Mutating a minibinder against a DUF2383 domain-containing protein

The target was a DUF2383 domain-containing protein from Myxococcota, possibly a single domain of a longer chain.

Target sequence: MQNVQVTRTTAGNEIDQLNSFLRGEISAVETYRQVIDRLGSLPEAAELRDCMRSHEHRVMRLREEIQRRGGTAAESSGPWGAFVKMIEGGAKAFGPKAAIAVLEQGEDHGRNDYQRDLGALSREGKILVEQYLLPEQLRTHAVISRLKRMLP

Starting minibinder, 78 residues: MKQKYKDMLAVNLAKVAIPVGDFGEKIYSRKEAGKPPFTTKELLALYEEAREKAKDSIAAIGEILKEAEAYDKATGEN

The predicted pose of the binder on its target:
């Protein structure tokens, strides 16, 4: 006879980890929006909008995966709100290179999360990270790093 | 304040904010999971980790502002 309690505990731990990823991705979308509002007239804005779309799609996908597992998807960036408010308060004063460097700090953190925080994930959850979330994170990180290097 | 100092300040503020946000995320995630709160000893360890990651950037903010003040004095911009 199998212990159903073990299965429920594992699913709950995975939902919690997916929600932690989701709060980070919501924060990323909000941060990109602030930078794009400032830099929207620059050539770099097109690639910034593409990166923001990647994070938006990750938010939608994470919400769907959490809901499919019977969880409640986070609706806000949670404790990352302080970071977003700092960016909102300073975005008008920052030069383009500094704004991009701030985005890169967020991209670094997101990459580290997807490379390290897999212990609570099921095999299906690890596949979601390995086949979608991490590849997209690496792609947007590379775009942002290149844009930072191109600015004076 | 001259733009180069504003830019350096912004980067270092982000470098401070990220380990602080990560510390907050760990506490928030624990509560959302319905687990017992971190003990005081565990919180101290998380705090020490966040402080260590932020310490160089906090120091850099101080140096940036001192340099910006010296620049303002030398150029008459107050």
């Amino acid at each position: 006879m199998q212990n159903v309690q073990v299965t429920r505990t594992t699913a709950g731990n995975e939902i919690d980890q997916l929600n932690s990823f989701l709060r980070g991705e919501i924060s990323a979308v909000e941060t990109y929006r602030q930078v794009i509002d400032r830099l929207g007239s620059l050539p770099e804005a097109a690639e910034l909008r593409d990166c923001m779309r990647s994070h938006e799609h990750r938010v939608m996908r994470l919400r769907e995966e959490i809901q499919r597992r019977g969880g409640t998807a986070a609706e806000s960036s949670g404790p990352w709100g302080a970071f977003v408010k700092m960016i909102e308060g300073g975005a008008k004063a920052f030069g383009p290179k500094a704004a991009i460097a701030v985005l890169e700090q967020g991209e670094d953190h997101g990459r580290n999360d997807y490379q390290r925080d897999l212990g609570a994930l099921s095999r299906e959850g690890k596949i979601l990270v390995e086949q979608y979330l991490l590849p997209e994170q690496l792609r947007t990180h590379a775009v942002i790093s290149r844009l930072k290097r191109m600015l004076p | 304040m001259k733009q180069k100092y504003k830019d350096m300040l912004a980067v270092n503020l982000a470098k401070v904010a990220i380990p602080v946000g990560d510390f907050g995320e760990k506490i928030y995630s624990r509560k959302e999971a319905g687990k017992p709160p971190f003990t005081t000893k565990e919180l101290l360890a998380l705090y020490e980790e966040a402080r260590e990651k932020a310490k160089d950037s906090i120091a850099a903010i101080g140096e940036i502002l001192k340099e910006a003040e010296a620049y303002d004095k030398a150029t008459g911009e107050n």

The site was mostly helical. It included the target's nonpolar P79, W80, F83, M86, F94, A98 and V102, along with its polar or charged D16, S20, R23, Q105, H109, D113 and R116. The binder met this surface mainly through its first helix.

All structures and binding outcomes described here were computed, and none was measured. Each trial mutated the binder and was compared with the running best, which at first was the starting design.

1. Q3N shortened a glutamine that grazed target A93, F94 and G95, while E25Q neutralized a glutamate that hydrogen-bonded to target S20, lay against W80 and formed a salt bridge with R23. The pair scored below the starting design and was dropped. No reliable pose emerged. Losing the salt bridge was a plausible cause, although the two mutations were not tested separately.

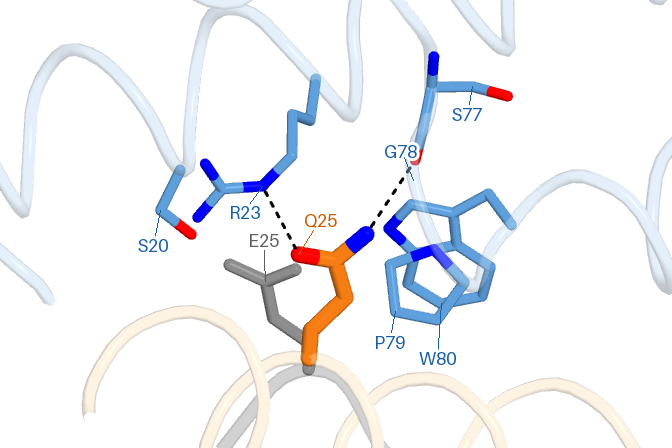
E25Q near target S20, R23, P79 and W80, with the old side chain in gray, the new one in orange and target residues in blue. The close-ups each come from a single predicted structure, whose polar contacts are dashed; some don't hold up in repeat predictions, and the text doesn't count them.

2. D7F replaced an aspartate hydrogen-bonded to the backbone of target G95, and A17M lengthened an alanine resting on target F83 and M86. Predicted affinity increased, making this the running best. F7 lay against target K97, A98 and A101, while M17 kept the alanine's partners and added target A82. Burying more nonpolar surface probably helped, but neither mutation could be credited alone.

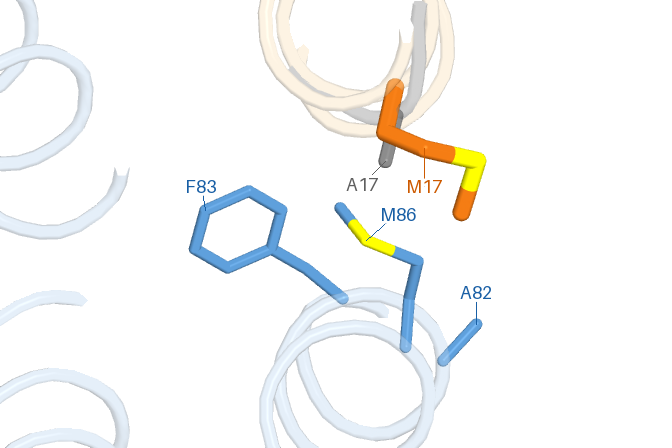
A17M beside target A82, F83 and M86.

3. K6A and V11A trimmed a lysine lying against target F94 and a valine in faint contact with target A101 and Q105. Together they were predicted to be severely damaging and were discarded. The binder could not be placed with confidence. The hydrocarbon part of a lysine can cover an aromatic ring, so that loss may have mattered, as may the loss of the valine's bulk.

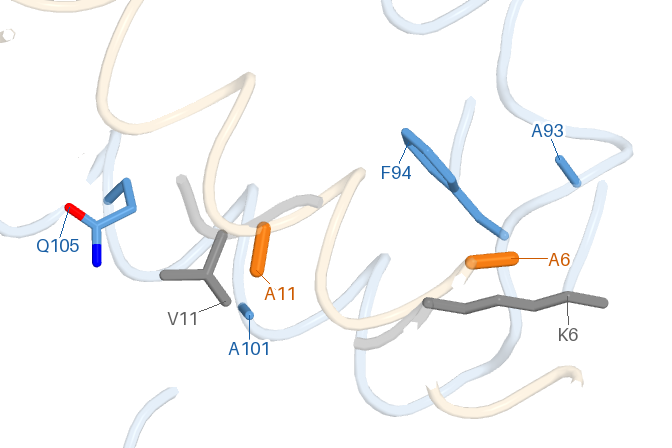
V11A and K6A with target A93, F94, A101 and Q105.

4. A33W put a large ring system in place of an alanine that just reached target D16. The variant scored below the running best. The tryptophan only brushed target G12 and N13, suggesting that it found no pocket in which to bury itself.

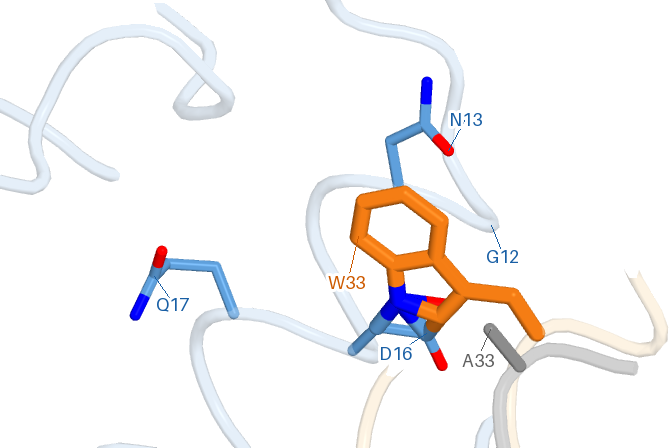
A33W near target G12, N13, D16 and Q17.

5. A10Y enlarged an alanine that sat against target F94. It was predicted to be tolerated, scoring about level with the running best, and was not adopted. The tyrosine contacted target M86, G90, F94, A98, A99 and V102 and hydrogen-bonded to the backbone of target I87. These added contacts did not explain the flat result, a reminder that a fuller interface need not score higher.

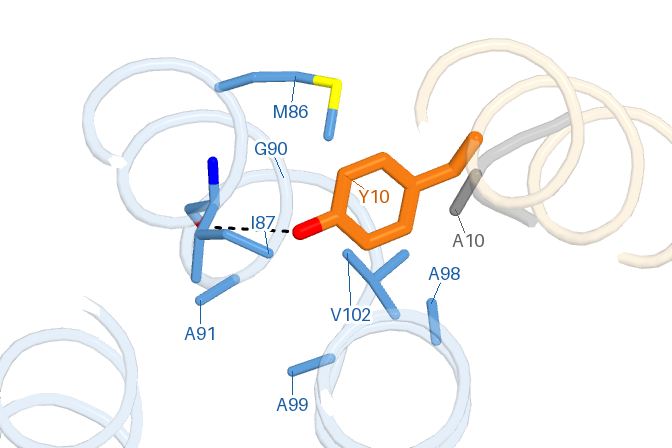
A10Y among target M86, I87, G90, A98, A99 and V102.

6. S29T added a methyl group to a serine at the fringe of target D16 and R23. Predicted affinity decreased sharply, and the serine stayed. There was no dependable pose to inspect. Threonine branches at its beta carbon and suits helices only modestly, but the serine's weak contacts did not account for so large a loss.

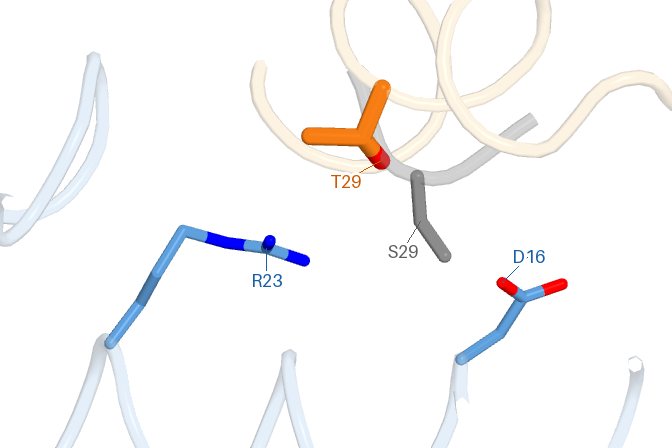
S29T beside target D16 and R23.

7. E25S shortened the glutamate that bonded to target S20 and R23, and E32L made a residue that skimmed target R23 nonpolar. This variant scored far below the running best. Its placement on the target was uncertain. Both mutations removed negative charge near the same arginine, which may have cost an attraction that helped position the helix.

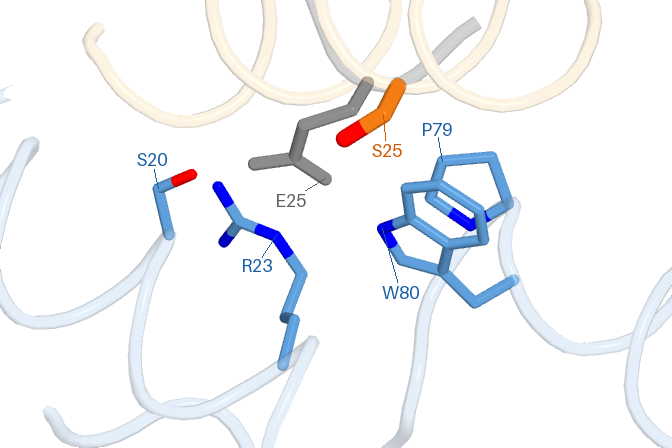
E25S laid onto the earlier design's pose, with target S20, R23, P79 and W80.

8. G24P replaced a glycine that lightly touched target P79. The mutation was predicted to be highly damaging and was set aside. No trustworthy pose was obtained. Proline lacks the backbone hydrogen needed for helical hydrogen bonding, so it probably distorted the binder's main contact helix.

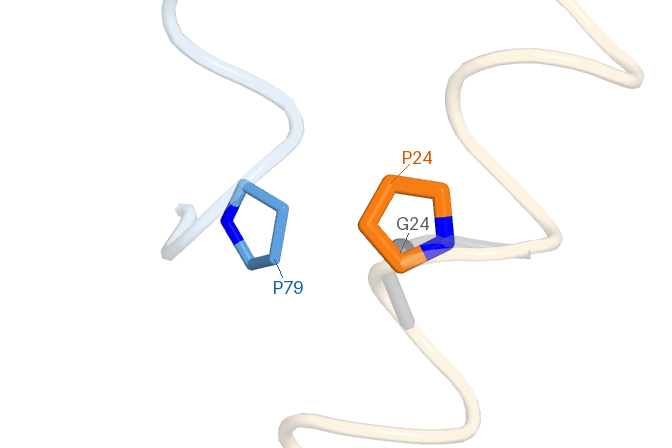
G24P next to target P79.

9. A10G removed the methyl group resting on target F94, while K53R changed a lysine in the second helix that lay near the similarly charged target R116. Predicted affinity decreased, and neither was kept. G10 made only glancing contact with target F94 and V102, and R53 had no consistent partner on the target. Lost packing and glycine's flexibility were likely contributors, though an effect of K53R could not be excluded.

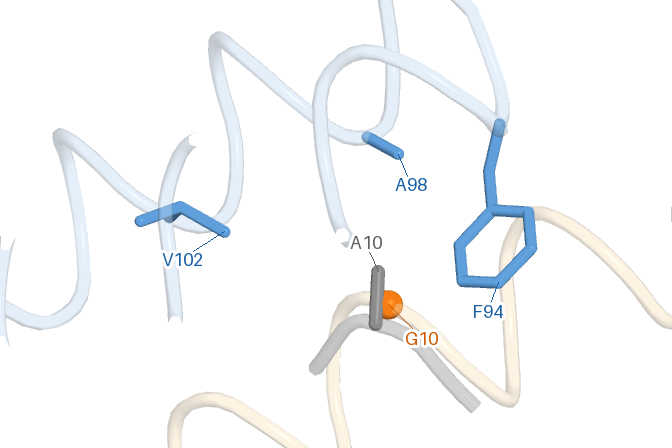
A10G with target F94, A98 and V102.

10. G21L gave a side chain to a position that scarcely reached target W80. The design scored far above the running best and took its place. L21 settled against target W80, A82 and F83, and binder I18 gained contact with W80, although binder D22 lost its hydrogen bond to target H109. Leucine probably filled an empty space beside the aromatic rings, and it may also have steadied the helix.

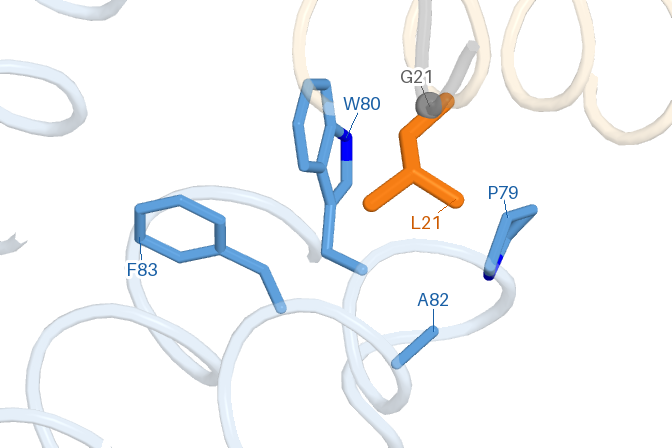
G21L beside target P79, W80, A82 and F83.

11. I18G removed a side chain nestled among target W80, F83, Q105 and H109. Predicted affinity decreased steeply, so the isoleucine was retained. The glycine kept only marginal contact with target W80 and H109, and binder M17 lost its contact with target F83. The mutation probably opened a cavity in the middle of the interface and loosened the packing next to it.

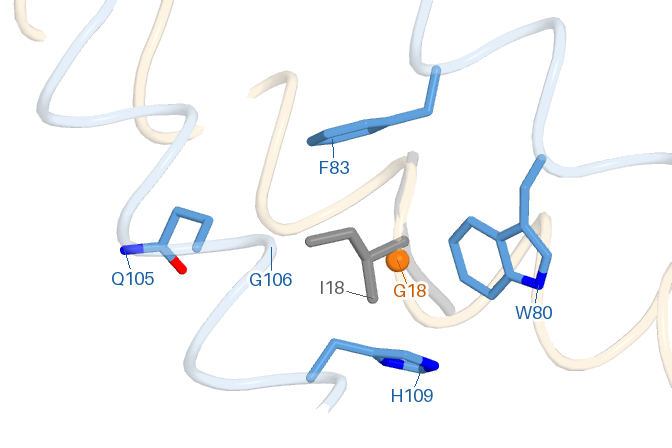
I18G with target W80, F83, Q105 and H109.

12. K15A shortened a lysine lying along target Q105, and L21Y exchanged the leucine on target W80, A82 and F83 for an aromatic residue. The combination was predicted to be strongly damaging and was rejected. A15 hardly reached its former partner, whereas Y21 kept the leucine's. Binder E25 gained contact with target W80, but binder M17 and I18 lost target A82 and W80, respectively. The tyrosine may have crowded its neighbors, though the missing lysine could also have been responsible.

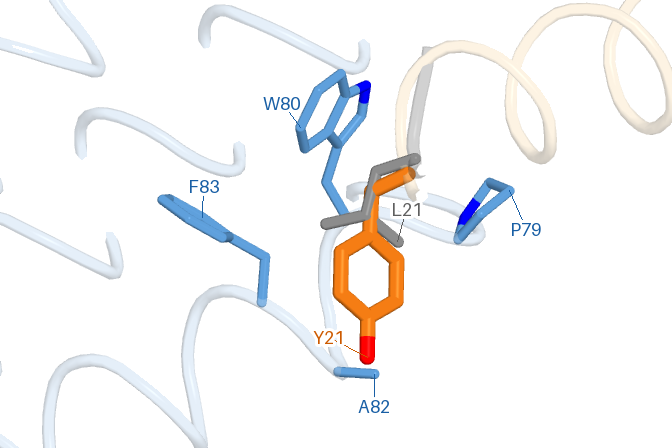
L21Y near target P79, W80, A82 and F83.

13. E25H replaced the glutamate that hydrogen-bonded to target S20 and paired with the charge of target R23. It scored far below the running best. The histidine touched target S20, P79 and W80 and hydrogen-bonded to R23, but the salt bridge and the hydrogen bond to S20 were gone. This single mutation suggested that the position needed a carboxylate, in line with the paired mutations of trials 1 and 7.

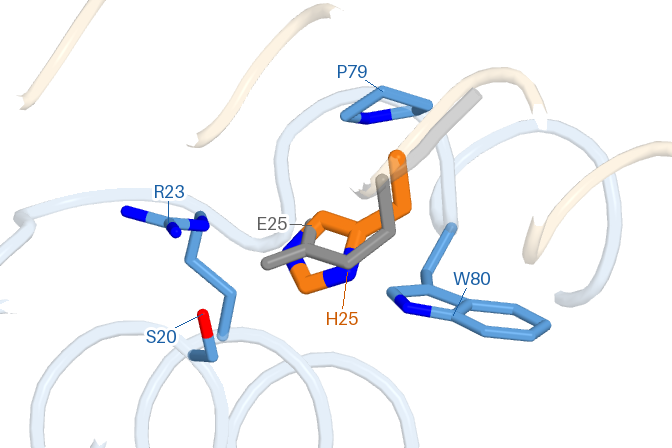
E25H among target S20, R23, P79 and W80.

14. A14I enlarged an alanine set against target V102 and Q105, and K15D reversed the charge of the lysine on target Q105. A large decrease in predicted affinity ruled the pair out. I14 contacted target F83, M86 and Q105, and both D15 and the backbone of binder V11 hydrogen-bonded to Q105. However, binder Q3 and K6 lost their interactions with target F94, and binder L21 lost target A82. Extra bulk at position 14 may have shifted the helix, but its effect was not separated from the charge reversal.

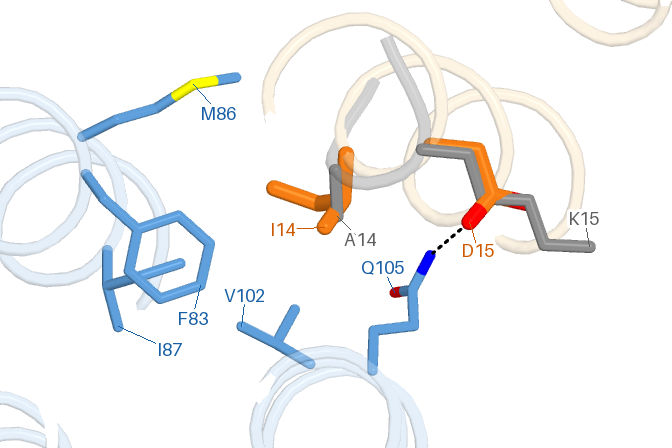
A14I and K15D with target F83, M86, V102 and Q105.

15. I18V shortened the isoleucine on target W80, F83, Q105 and H109, while L21E put a charge where leucine met target W80, A82 and F83. The result scored far below the running best. No convincing bound arrangement was found. Burying a carboxylate against nonpolar rings is costly and seemed a likely cause, perhaps compounded by the valine's shorter reach.

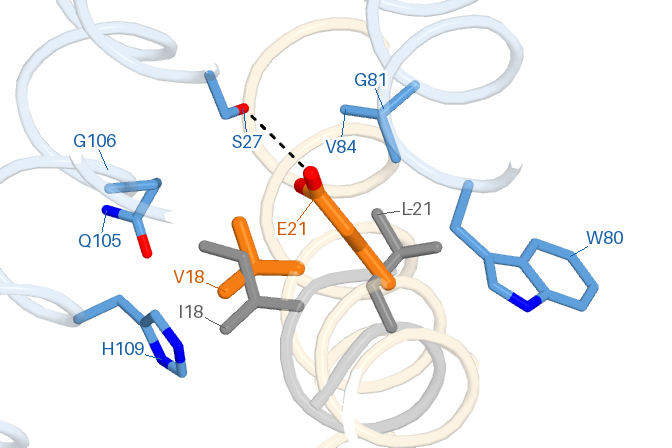
I18V and L21E near target W80, V84, Q105 and H109.

16. V11E charged a valine that grazed target A101 and Q105, and I18F placed a ring where isoleucine met target W80, F83, Q105 and H109. These mutations were predicted to be very damaging and were not carried forward. E11 formed a salt bridge with target K148 but also approached the negative target E104. F18 kept the isoleucine's partners and added target G106. Elsewhere, binder F7 and E25 gained contact with target L151 and W80, respectively, while binder Q3 and A10 lost their interactions with target F94. Charge repulsion or displacement by the larger ring may have outweighed the gains.

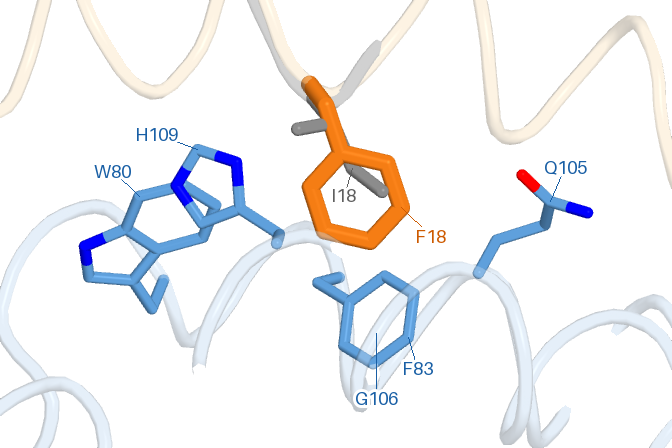
I18F among target W80, F83, Q105, G106 and H109.

17. F7I replaced the phenylalanine on target K97, A98 and A101, and A10Y again enlarged the alanine on target F94. The pair was predicted to be advantageous and became the running best. I7 rested on target F94, while Y10 contacted target M86, G90, F94, A98 and V102 and hydrogen-bonded to the M86 backbone. Binder Q3 traded its hydrogen bond to the backbone of target F94 for packing against that residue, binder S29 gained a hydrogen bond to target R23, and binder A14 lost target Q105. Since A10Y alone had been neutral in trial 5, the smaller residue at position 7 may have let the tyrosine fit better. F7I was never tested alone, however, and G21L had been added in the meantime.

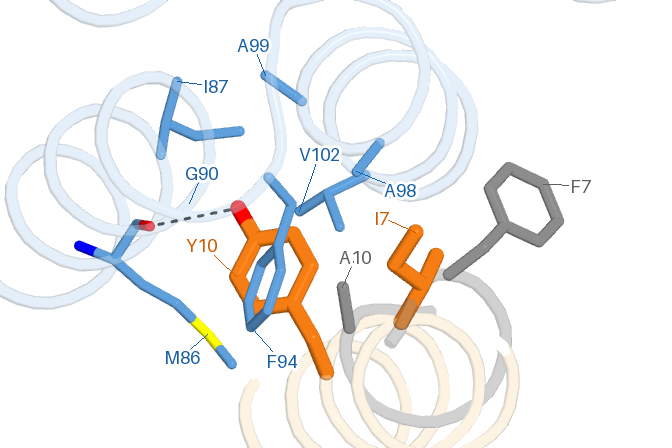
A10Y and F7I with target M86, G90, F94, A98 and V102.

The overall best design came from trial 17 and differed from the start by D7I, A10Y, A17M and G21L. It scored far above the starting design, and its interface was predicted with confidence.

Final sequence: MKQKYKIMLYVNLAKVMIPVLDFGEKIYSRKEAGKPPFTTKELLALYEEAREKAKDSIAAIGEILKEAEAYDKATGEN

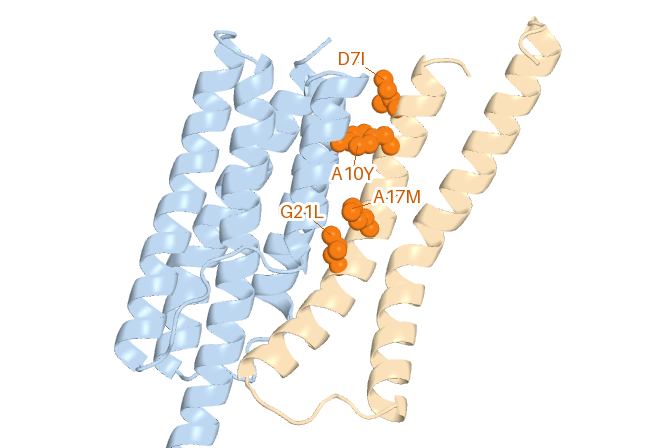
The whole final complex, with the target in pale blue, the binder in pale orange and the side chains that differ from the start as orange spheres.

For this target, the predictions favored an unbroken first helix with a nonpolar face fitted to target W80, A82, F83 and M86. Binder M17, I18 and L21 supplied that face, and leucine at 21 gave the clearest gain from a single mutation. Toward the start of the helix, the favored combination was isoleucine at 7 and tyrosine at 10 around target F94, with K6 alongside. The best design also kept a small alanine at 14, valine at 11 and lysine at 15, although these were only mutated in pairs. Farther along, the predictions consistently preferred glutamate at 25, facing target S20 and R23.

The predictions argued against removing that charge, stripping the side chain from position 18, or introducing proline at 24, threonine at 29 or tryptophan at 33. Paired mutations that included an aromatic ring at 18 or 21, a charge at 21 or more bulk at 14 also scored far lower. Several of those variants gained contacts in one place while losing them in another, so the predictions favored side chains that filled the available space while leaving their neighbors' packing largely intact.